Substitutions in a minibinder against a MoaD/ThiS family protein

The site on this MoaD/ThiS family protein from Caldilineaceae posed a mixed chemical problem: nonpolar side chains lay beside charged residues and loops whose small residues offered little but backbone. A 94-residue minibinder faced it with its second and third helices. All structures and binding changes were computed, and none was measured experimentally.

Target sequence: MQIPVRLSAALAQISGTPRLQVTVSDGATVADVIEALTALHPDLASRLQRAVPMVAGRHAAPGDRVNDGEEVAFLLPVAGGAR

Starting binder sequence: GNFNISKDLSLKEAAKEFIKEVKEYIKDDEELKEYAEDFLDFLEYLVEYNIKEEELKEEFKKALDKFIEAIRKEGLDDKIIEFLEKKFKEYFGQ

This is the structural model for those sequences.
């Protein structure tokens, strides 16, 4: 299934795009989306460790399931400096 | 008093105006832009996503407080703190 991914500006500078699609298996979780995203852009790995996954305007846990076409956003914590 | 801006605008519209004013305030300061980038991205996400208005104000305040804490911790010019607090009260407070 295809999951739309939205990236904060700092992540998007690394990936080259603020929005992309990742392919995951049916029944995938947010953790599977992180893994798929990291496989596409390995240079995101360290920042994704700090990222806050968001679904439907709320924080999502890595074990939360995702639905086909449901956007997952990765935002960086507001505190922690200008990286 | 008078009609304040928060009473004449929805919370979503007030949040959009707050974001716009912060962007204008920092537009010529590359260091502040860099520190504010994550803060503004989070606020824009909340506004774009269709969350409840009572949750929007609460999440904005939490994000603002974290940003102010980061500014103080990094020793940046605290004039932006005064600006942020003034504008938050203007759009969301009494």
């Amino acid at each position: 299934m295809q999951i739309p991914v939205r990236l904060s500006a700092a992540l998007a500078q690394i990936s080259g795009t603020p929005r992309l699609q990742v392919t995951v298996s049916d029944g995938a979780t947010v953790a599977d989306v992180i893994e798929a995203l990291t496989a596409l852009h390995p240079d995101l790995a360290s920042r994704l460790q700090r990222a806050v996954p968001m679904v439907a305007g709320r924080h999502a846990a890595p074990g939360d399931r995702v639905n086909d076409g449901e956007e997952v956003a990765f935002l960086l914590p507001v505190a922690g400096g200008a990286r | 008093g008078n009609f304040n801006i928060s009473k004449d605008l929805s919370l979503k519209e007030a949040a959009k105006e707050f974001i716009k004013e912060v962007k204008e305030y920092i537009k010529d300061d590359e260091e502040l832009k860099e520190y504010a980038e994550d803060f503004l991205d989070f606020l824009e996400y909340l506004v774009e996503y269709n969350i409840k208005e009572e949750e929007l104000k609460e999440e904005f305040k939490k994000a603002l407080d974290k940003f102010i804490e980061a500014i103080r911790k990094e020793g940046l010019d605290d004039k932006i703190i005064e600006f942020l607090e003034k504008k938050f009260k203007e759009y969301f407070g009494q």

The first design made the binder substitutions p.Asp38Asn + p.Tyr49Lys. Asp38, in helix 2, had touched target Leu76, and loop residue Tyr49 target Ala56 and Gly57. Predicted affinity exceeded that of the starting binder, and both were kept. Asn38 added a hydrogen bond to the target's Pro77 backbone, while Lys49 gave up target Ala56 and formed a salt bridge with Glu71. Either polar pairing could have helped.

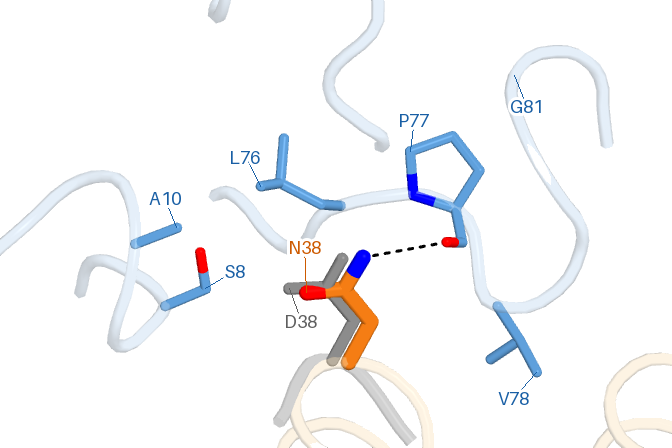
Binder p.Asp38Asn (old side chain gray, new orange) with target Leu76, Pro77 and Val78 (blue). Dashes in these pictures mark polar contacts in a single prediction; some don't hold up in repeat predictions, and the text doesn't count them.

In p.Asn38Thr + p.Phe42Leu + p.Glu48Pro, the replaced helix 2 residues had respectively contacted target Leu76 and Pro77; Met54, Leu75 and Val78; and Arg6. The prediction flagged a possible large affinity loss. No reliable complex emerged, perhaps because proline both removed a salt bridge and disturbed the helix.

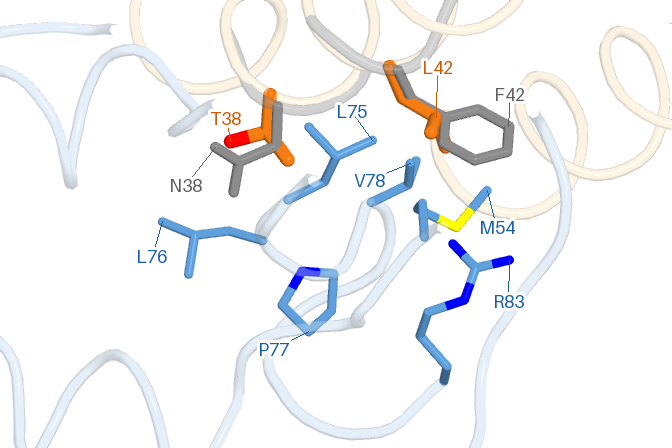
Binder p.Asn38Thr + p.Phe42Leu, overlaid on the earlier pose, with target Met54 and Leu75 to Val78.

The design p.Phe42Glu + p.Glu48Arg + p.Phe67Val changed two of the same residues, plus helix 3 residue Phe67, which had grazed target Val78. It left a far weaker predicted binder with no dependable placement. A carboxylate among nonpolar groups and a positive charge facing target Arg6 were both plausible causes.

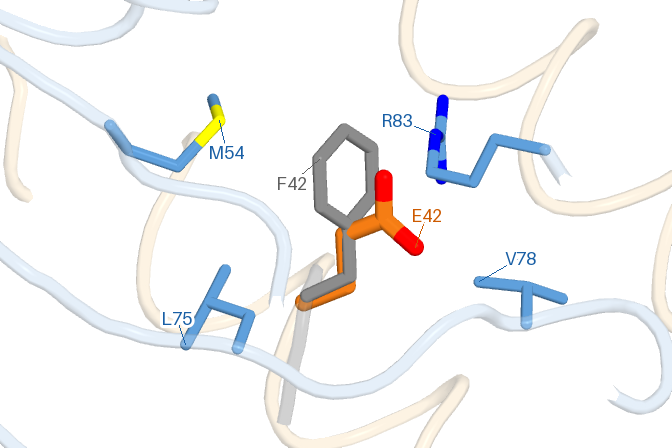
Binder p.Phe42Glu, overlaid on the earlier pose, with target Met54, Leu75 and Val78.

The substitution p.Leu46Phe enlarged a helix 2 residue that had scarcely reached target Gly57. This variant was predicted to perform better than the best design so far and was kept. Phe46 rested against target Met54, suggesting that the ring filled space beyond leucine's reach. Binder Phe42 gained target Val52, while binder Ile51 lost target Gly57.

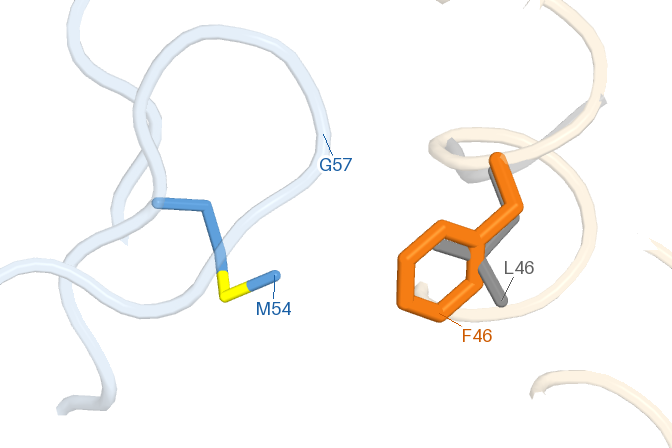
Binder p.Leu46Phe with target Met54 and Gly57.

Next, p.Glu44Asp + p.Phe67Ile altered residues in helices 2 and 3 that had brushed target Arg6 and Val78, respectively. Modelled affinity trailed that of the best design so far. Both marginal contacts persisted and binder Phe42 gained target Pro77, so the contacts did not explain the decline.

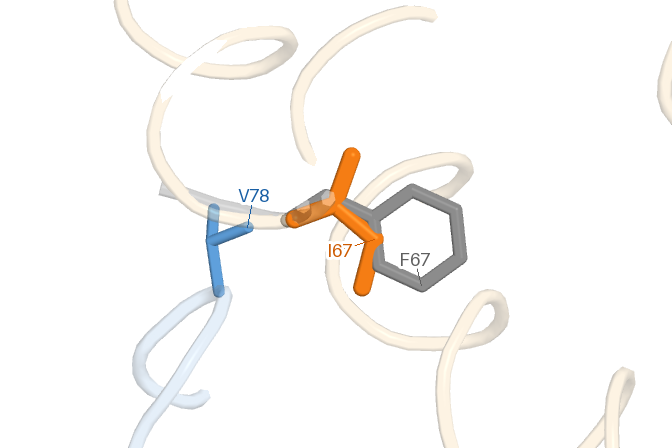
Binder p.Phe67Ile with target Val78.

The pair p.Asn38Met + p.Asp41Thr replaced helix 2 residues that had touched target Leu76 and Ser8 and hydrogen bonded to the target backbone at Pro77 and Ala9. A possible large loss of predicted affinity was flagged. The binder could not be placed with confidence, conceivably because the new side chains could not reproduce those bonds.

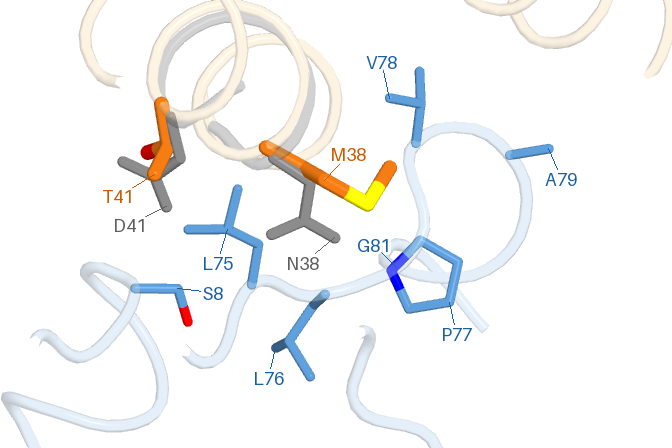
Binder p.Asn38Met + p.Asp41Thr, overlaid on the earlier pose, with target Ser8, Leu76 and Pro77.

The substitution p.Ile68Lys put a charge at a helix 3 position without steady target contact. It left an about equally good binder in the prediction and was not kept. Lys68 also found no lasting partner, which probably explained the indifference, although binder Ile51 regained target Gly57.

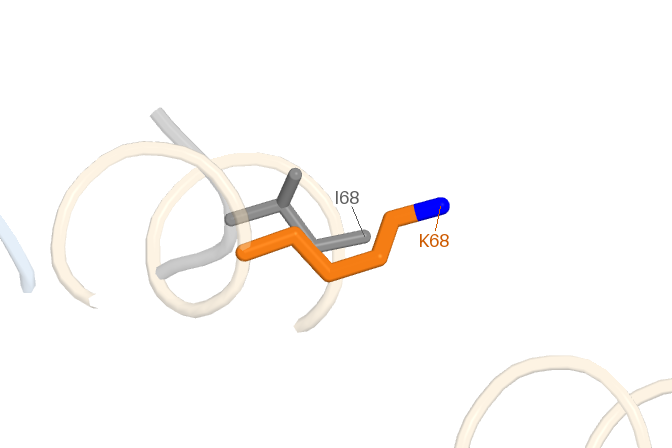
Binder p.Ile68Lys, with no target residue near enough to draw.

In helix 2, p.Glu37Asp + p.Asp41Glu shortened an acid lying against target Ala9 and lengthened the one engaging target Ser8 and Ala9. The variant performed on par with the best design so far in the model and was set aside. Asp37 lost its contact, whereas Glu41 preserved both interactions, suggesting tolerance for extra length. Binder Phe42, Glu55 and Ala70 picked up target Met54, Arg58 and Ala79, respectively.

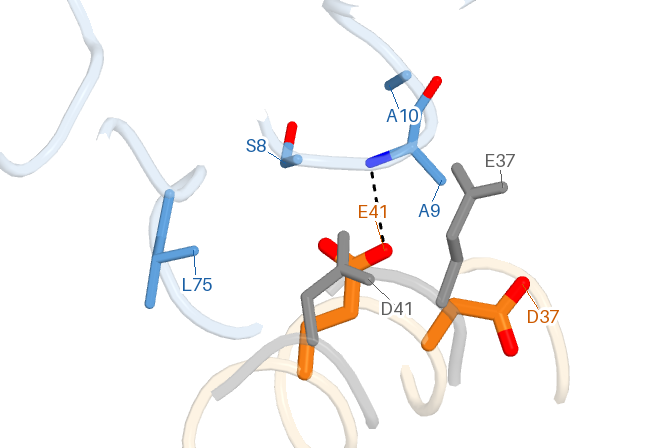
Binder p.Glu37Asp + p.Asp41Glu with target Ser8, Ala9 and Ala10.

The design p.Glu44Asp + p.Glu48Leu + p.Phe67Met changed the two residues skimming target Arg6 and Val78, along with Glu48, which had formed salt bridges with target Arg6 and Arg19. Computed affinity trailed far behind the best design so far, and no trustworthy pose resulted. Leucine's inability to pair with arginine was a likely, but not isolated, cause.

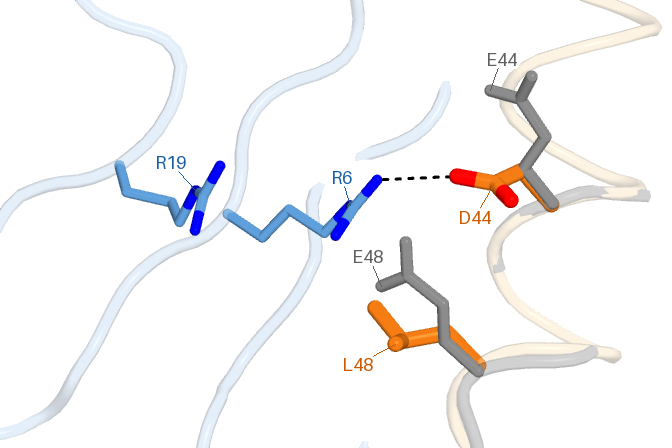
Binder p.Glu44Asp + p.Glu48Leu, overlaid on the earlier pose, with target Arg6 and Arg19.

Before p.Val47Ala + p.Ala63Leu, Val47 in helix 2 had lacked steady target contact, and Ala63 in helix 3 had just reached target Val78. The prediction flagged a possible affinity gain, and both were kept. Neither position gained contacts, and binder Lys49 came near the like charge of target Arg6. The interface thus offered no explanation, though packing within the binder may have changed.

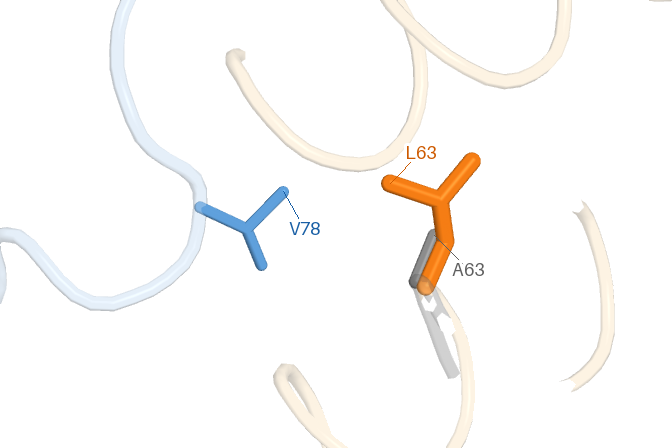
Binder p.Ala63Leu with target Val78.

In p.Phe42Gln + p.Lys66Ser, Phe42 had lain against target Val52, Leu75 and Val78, and helix 3 residue Lys66 against target Val78. The pair left a weaker predicted binder. Gln42 lost target Val52 but hydrogen bonded to the Leu76 backbone, and Ser66 still touched target Val78. Reduced nonpolar coverage may have outweighed the new bond.

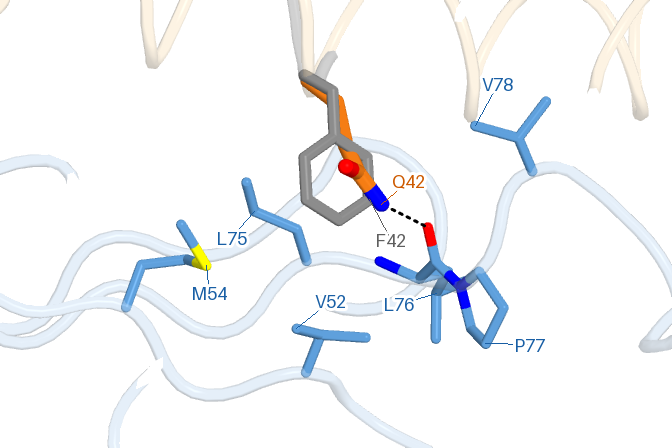
Binder p.Phe42Gln with target Val52, Leu75, Leu76 and Val78.

The design p.Phe42Tyr + p.Tyr45Thr altered the same phenylalanine and its helix 2 neighbor Tyr45, which had spanned target Arg6, Met54, Gly57, Ala73 and Leu75 and hydrogen bonded to the Gly57 backbone. It was predicted to perform far worse than the best design so far, with no convincing binding mode. Threonine was probably too short to replace tyrosine, though the added hydroxyl at position 42 might also have interfered.

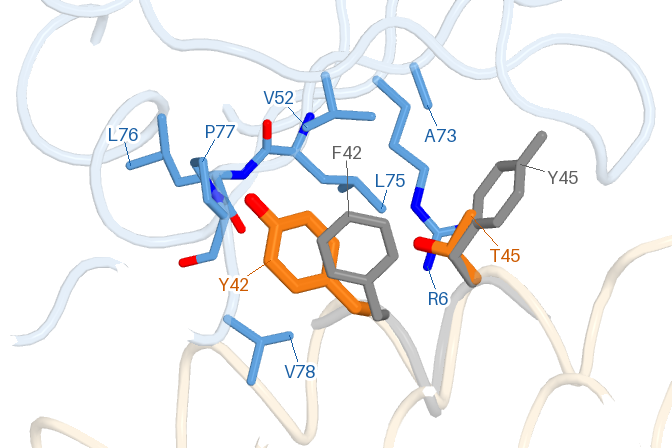
Binder p.Phe42Tyr + p.Tyr45Thr, overlaid on the earlier pose, with target Arg6, Val52, Ala73 and Leu75.

Made alone, p.Phe42Gln removed the ring that had met target Val52, Leu75 and Val78. Expected affinity fell short of the best design so far. Gln42 again exchanged target Val52 for the Leu76 backbone bond, which apparently did not repay the lost packing in this background.

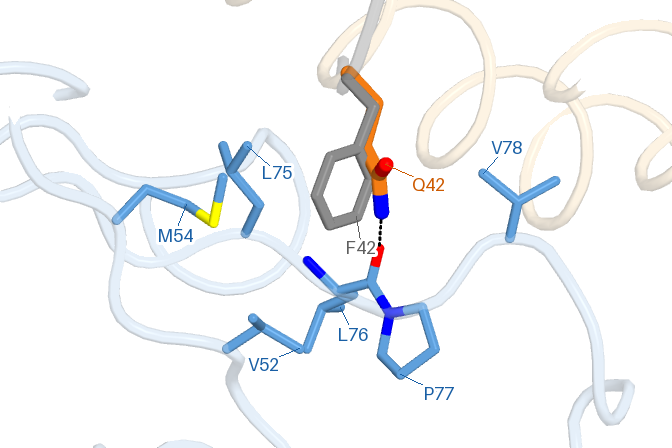
Binder p.Phe42Gln with target Val52, Met54 and Leu75 to Val78.

The design p.Asp41Glu + p.Phe42Gln + p.Ala70Leu replaced that ring, the acid engaging target Ser8 and Ala9, and a helix 3 alanine then lacking steady contact. It left a stronger predicted binder, and all three were kept. Glu41 preserved its predecessor's interactions, Gln42 touched target Leu75 and bonded to the Leu76 backbone, and Leu70 reached target Ala79. Binder Phe46 and Glu59 gained target His59, and binder Ile51 gained target Gly57, while binder Glu37, Tyr45 and Glu48 lost target Ala9, Arg6 and Arg19, respectively. Since glutamine alone had been unfavorable, its companions may have shifted the fit to suit it.

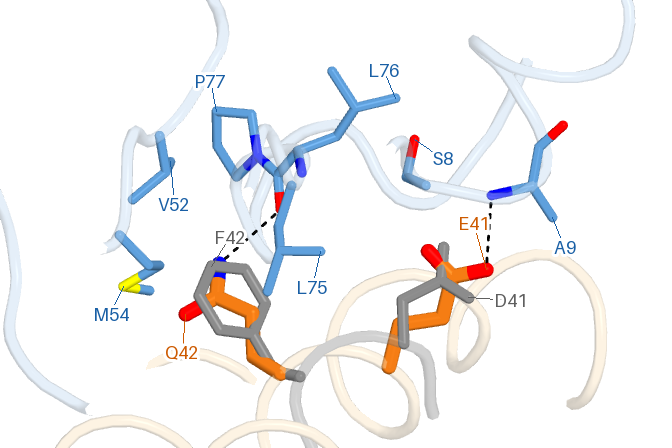
Binder p.Asp41Glu + p.Phe42Gln with target Ser8, Ala9, Leu75 and Leu76.

The substitution p.Leu70Ile exchanged the leucine on target Ala79 for its isomer. A possible loss of modelled affinity was flagged. Ile70 touched both target Val78 and Ala79, but binder Phe67 lost its contact with Val78, so branching nearer the backbone may have disturbed neighboring packing.

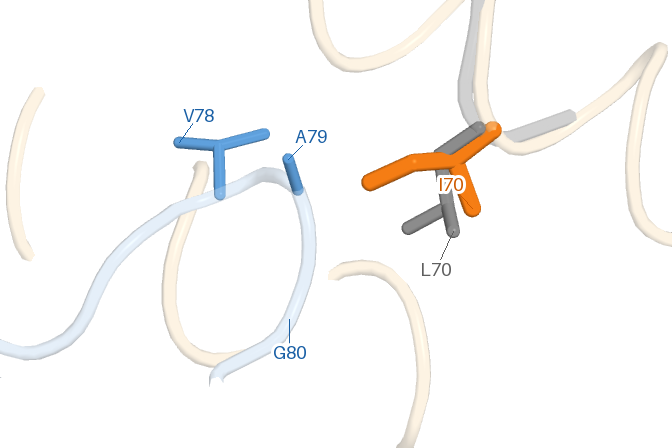
Binder p.Leu70Ile with target Val78, Ala79 and Gly80.

With p.Lys66Tyr, a ring replaced the helix 3 lysine lying against target Val78. This left a far weaker predicted binder whose position was uncertain. The rigid ring perhaps could not fit where flexible lysine and small serine had.

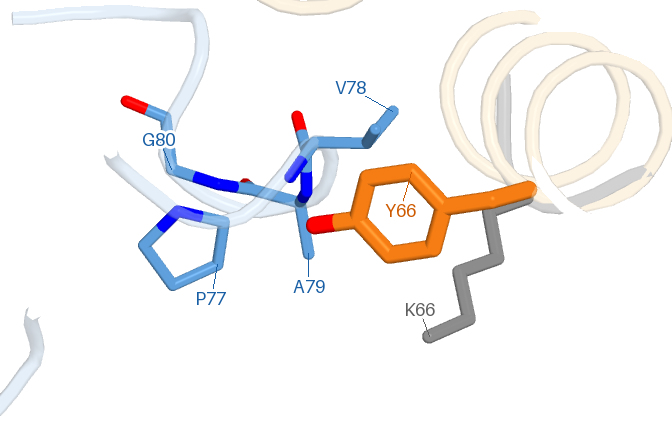
Binder p.Lys66Tyr, overlaid on the earlier pose, with target Pro77 to Gly80.

The best design overall carried p.Asp38Asn + p.Asp41Glu + p.Phe42Gln + p.Leu46Phe + p.Val47Ala + p.Tyr49Lys + p.Ala63Leu + p.Ala70Leu. It was predicted to bind far better than the starting binder, with a confidently modelled interface.

Final binder sequence: GNFNISKDLSLKEAAKEFIKEVKEYIKDDEELKEYAENFLEQLEYFAEKNIKEEELKEEFKKLLDKFIELIRKEGLDDKIIEFLEKKFKEYFGQ

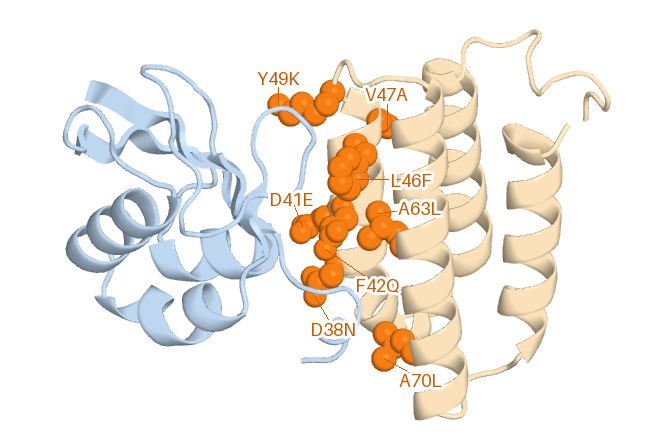
The final complex, with target pale blue, binder pale orange and substituted side chains as orange spheres.

Overall, the predictions favored a helix 2 that hydrogen bonded to the target backbone, with binder Asn38, Glu41, Gln42 and Tyr45 addressing target Pro77, Ala9, Leu76 and Gly57. They favored aromatic rings at binder positions 45 and 46 over target Met54, and complementary charges, with binder Glu48, Lys49 and Glu55 facing target Arg6, Glu71 and Arg58. In helix 3, the preferred residues were Lys66, Phe67 and Leu70 along target Val78 and Ala79. Glutamine at binder position 42 was favored only alongside Glu41 and Leu70; otherwise phenylalanine fared better. The predictions disfavored tyrosine at binder position 66 and isoleucine at 70 and, on the evidence of combined substitutions only, the loss of binder Asn38, Tyr45, Glu48, Phe67 or the acid at position 41.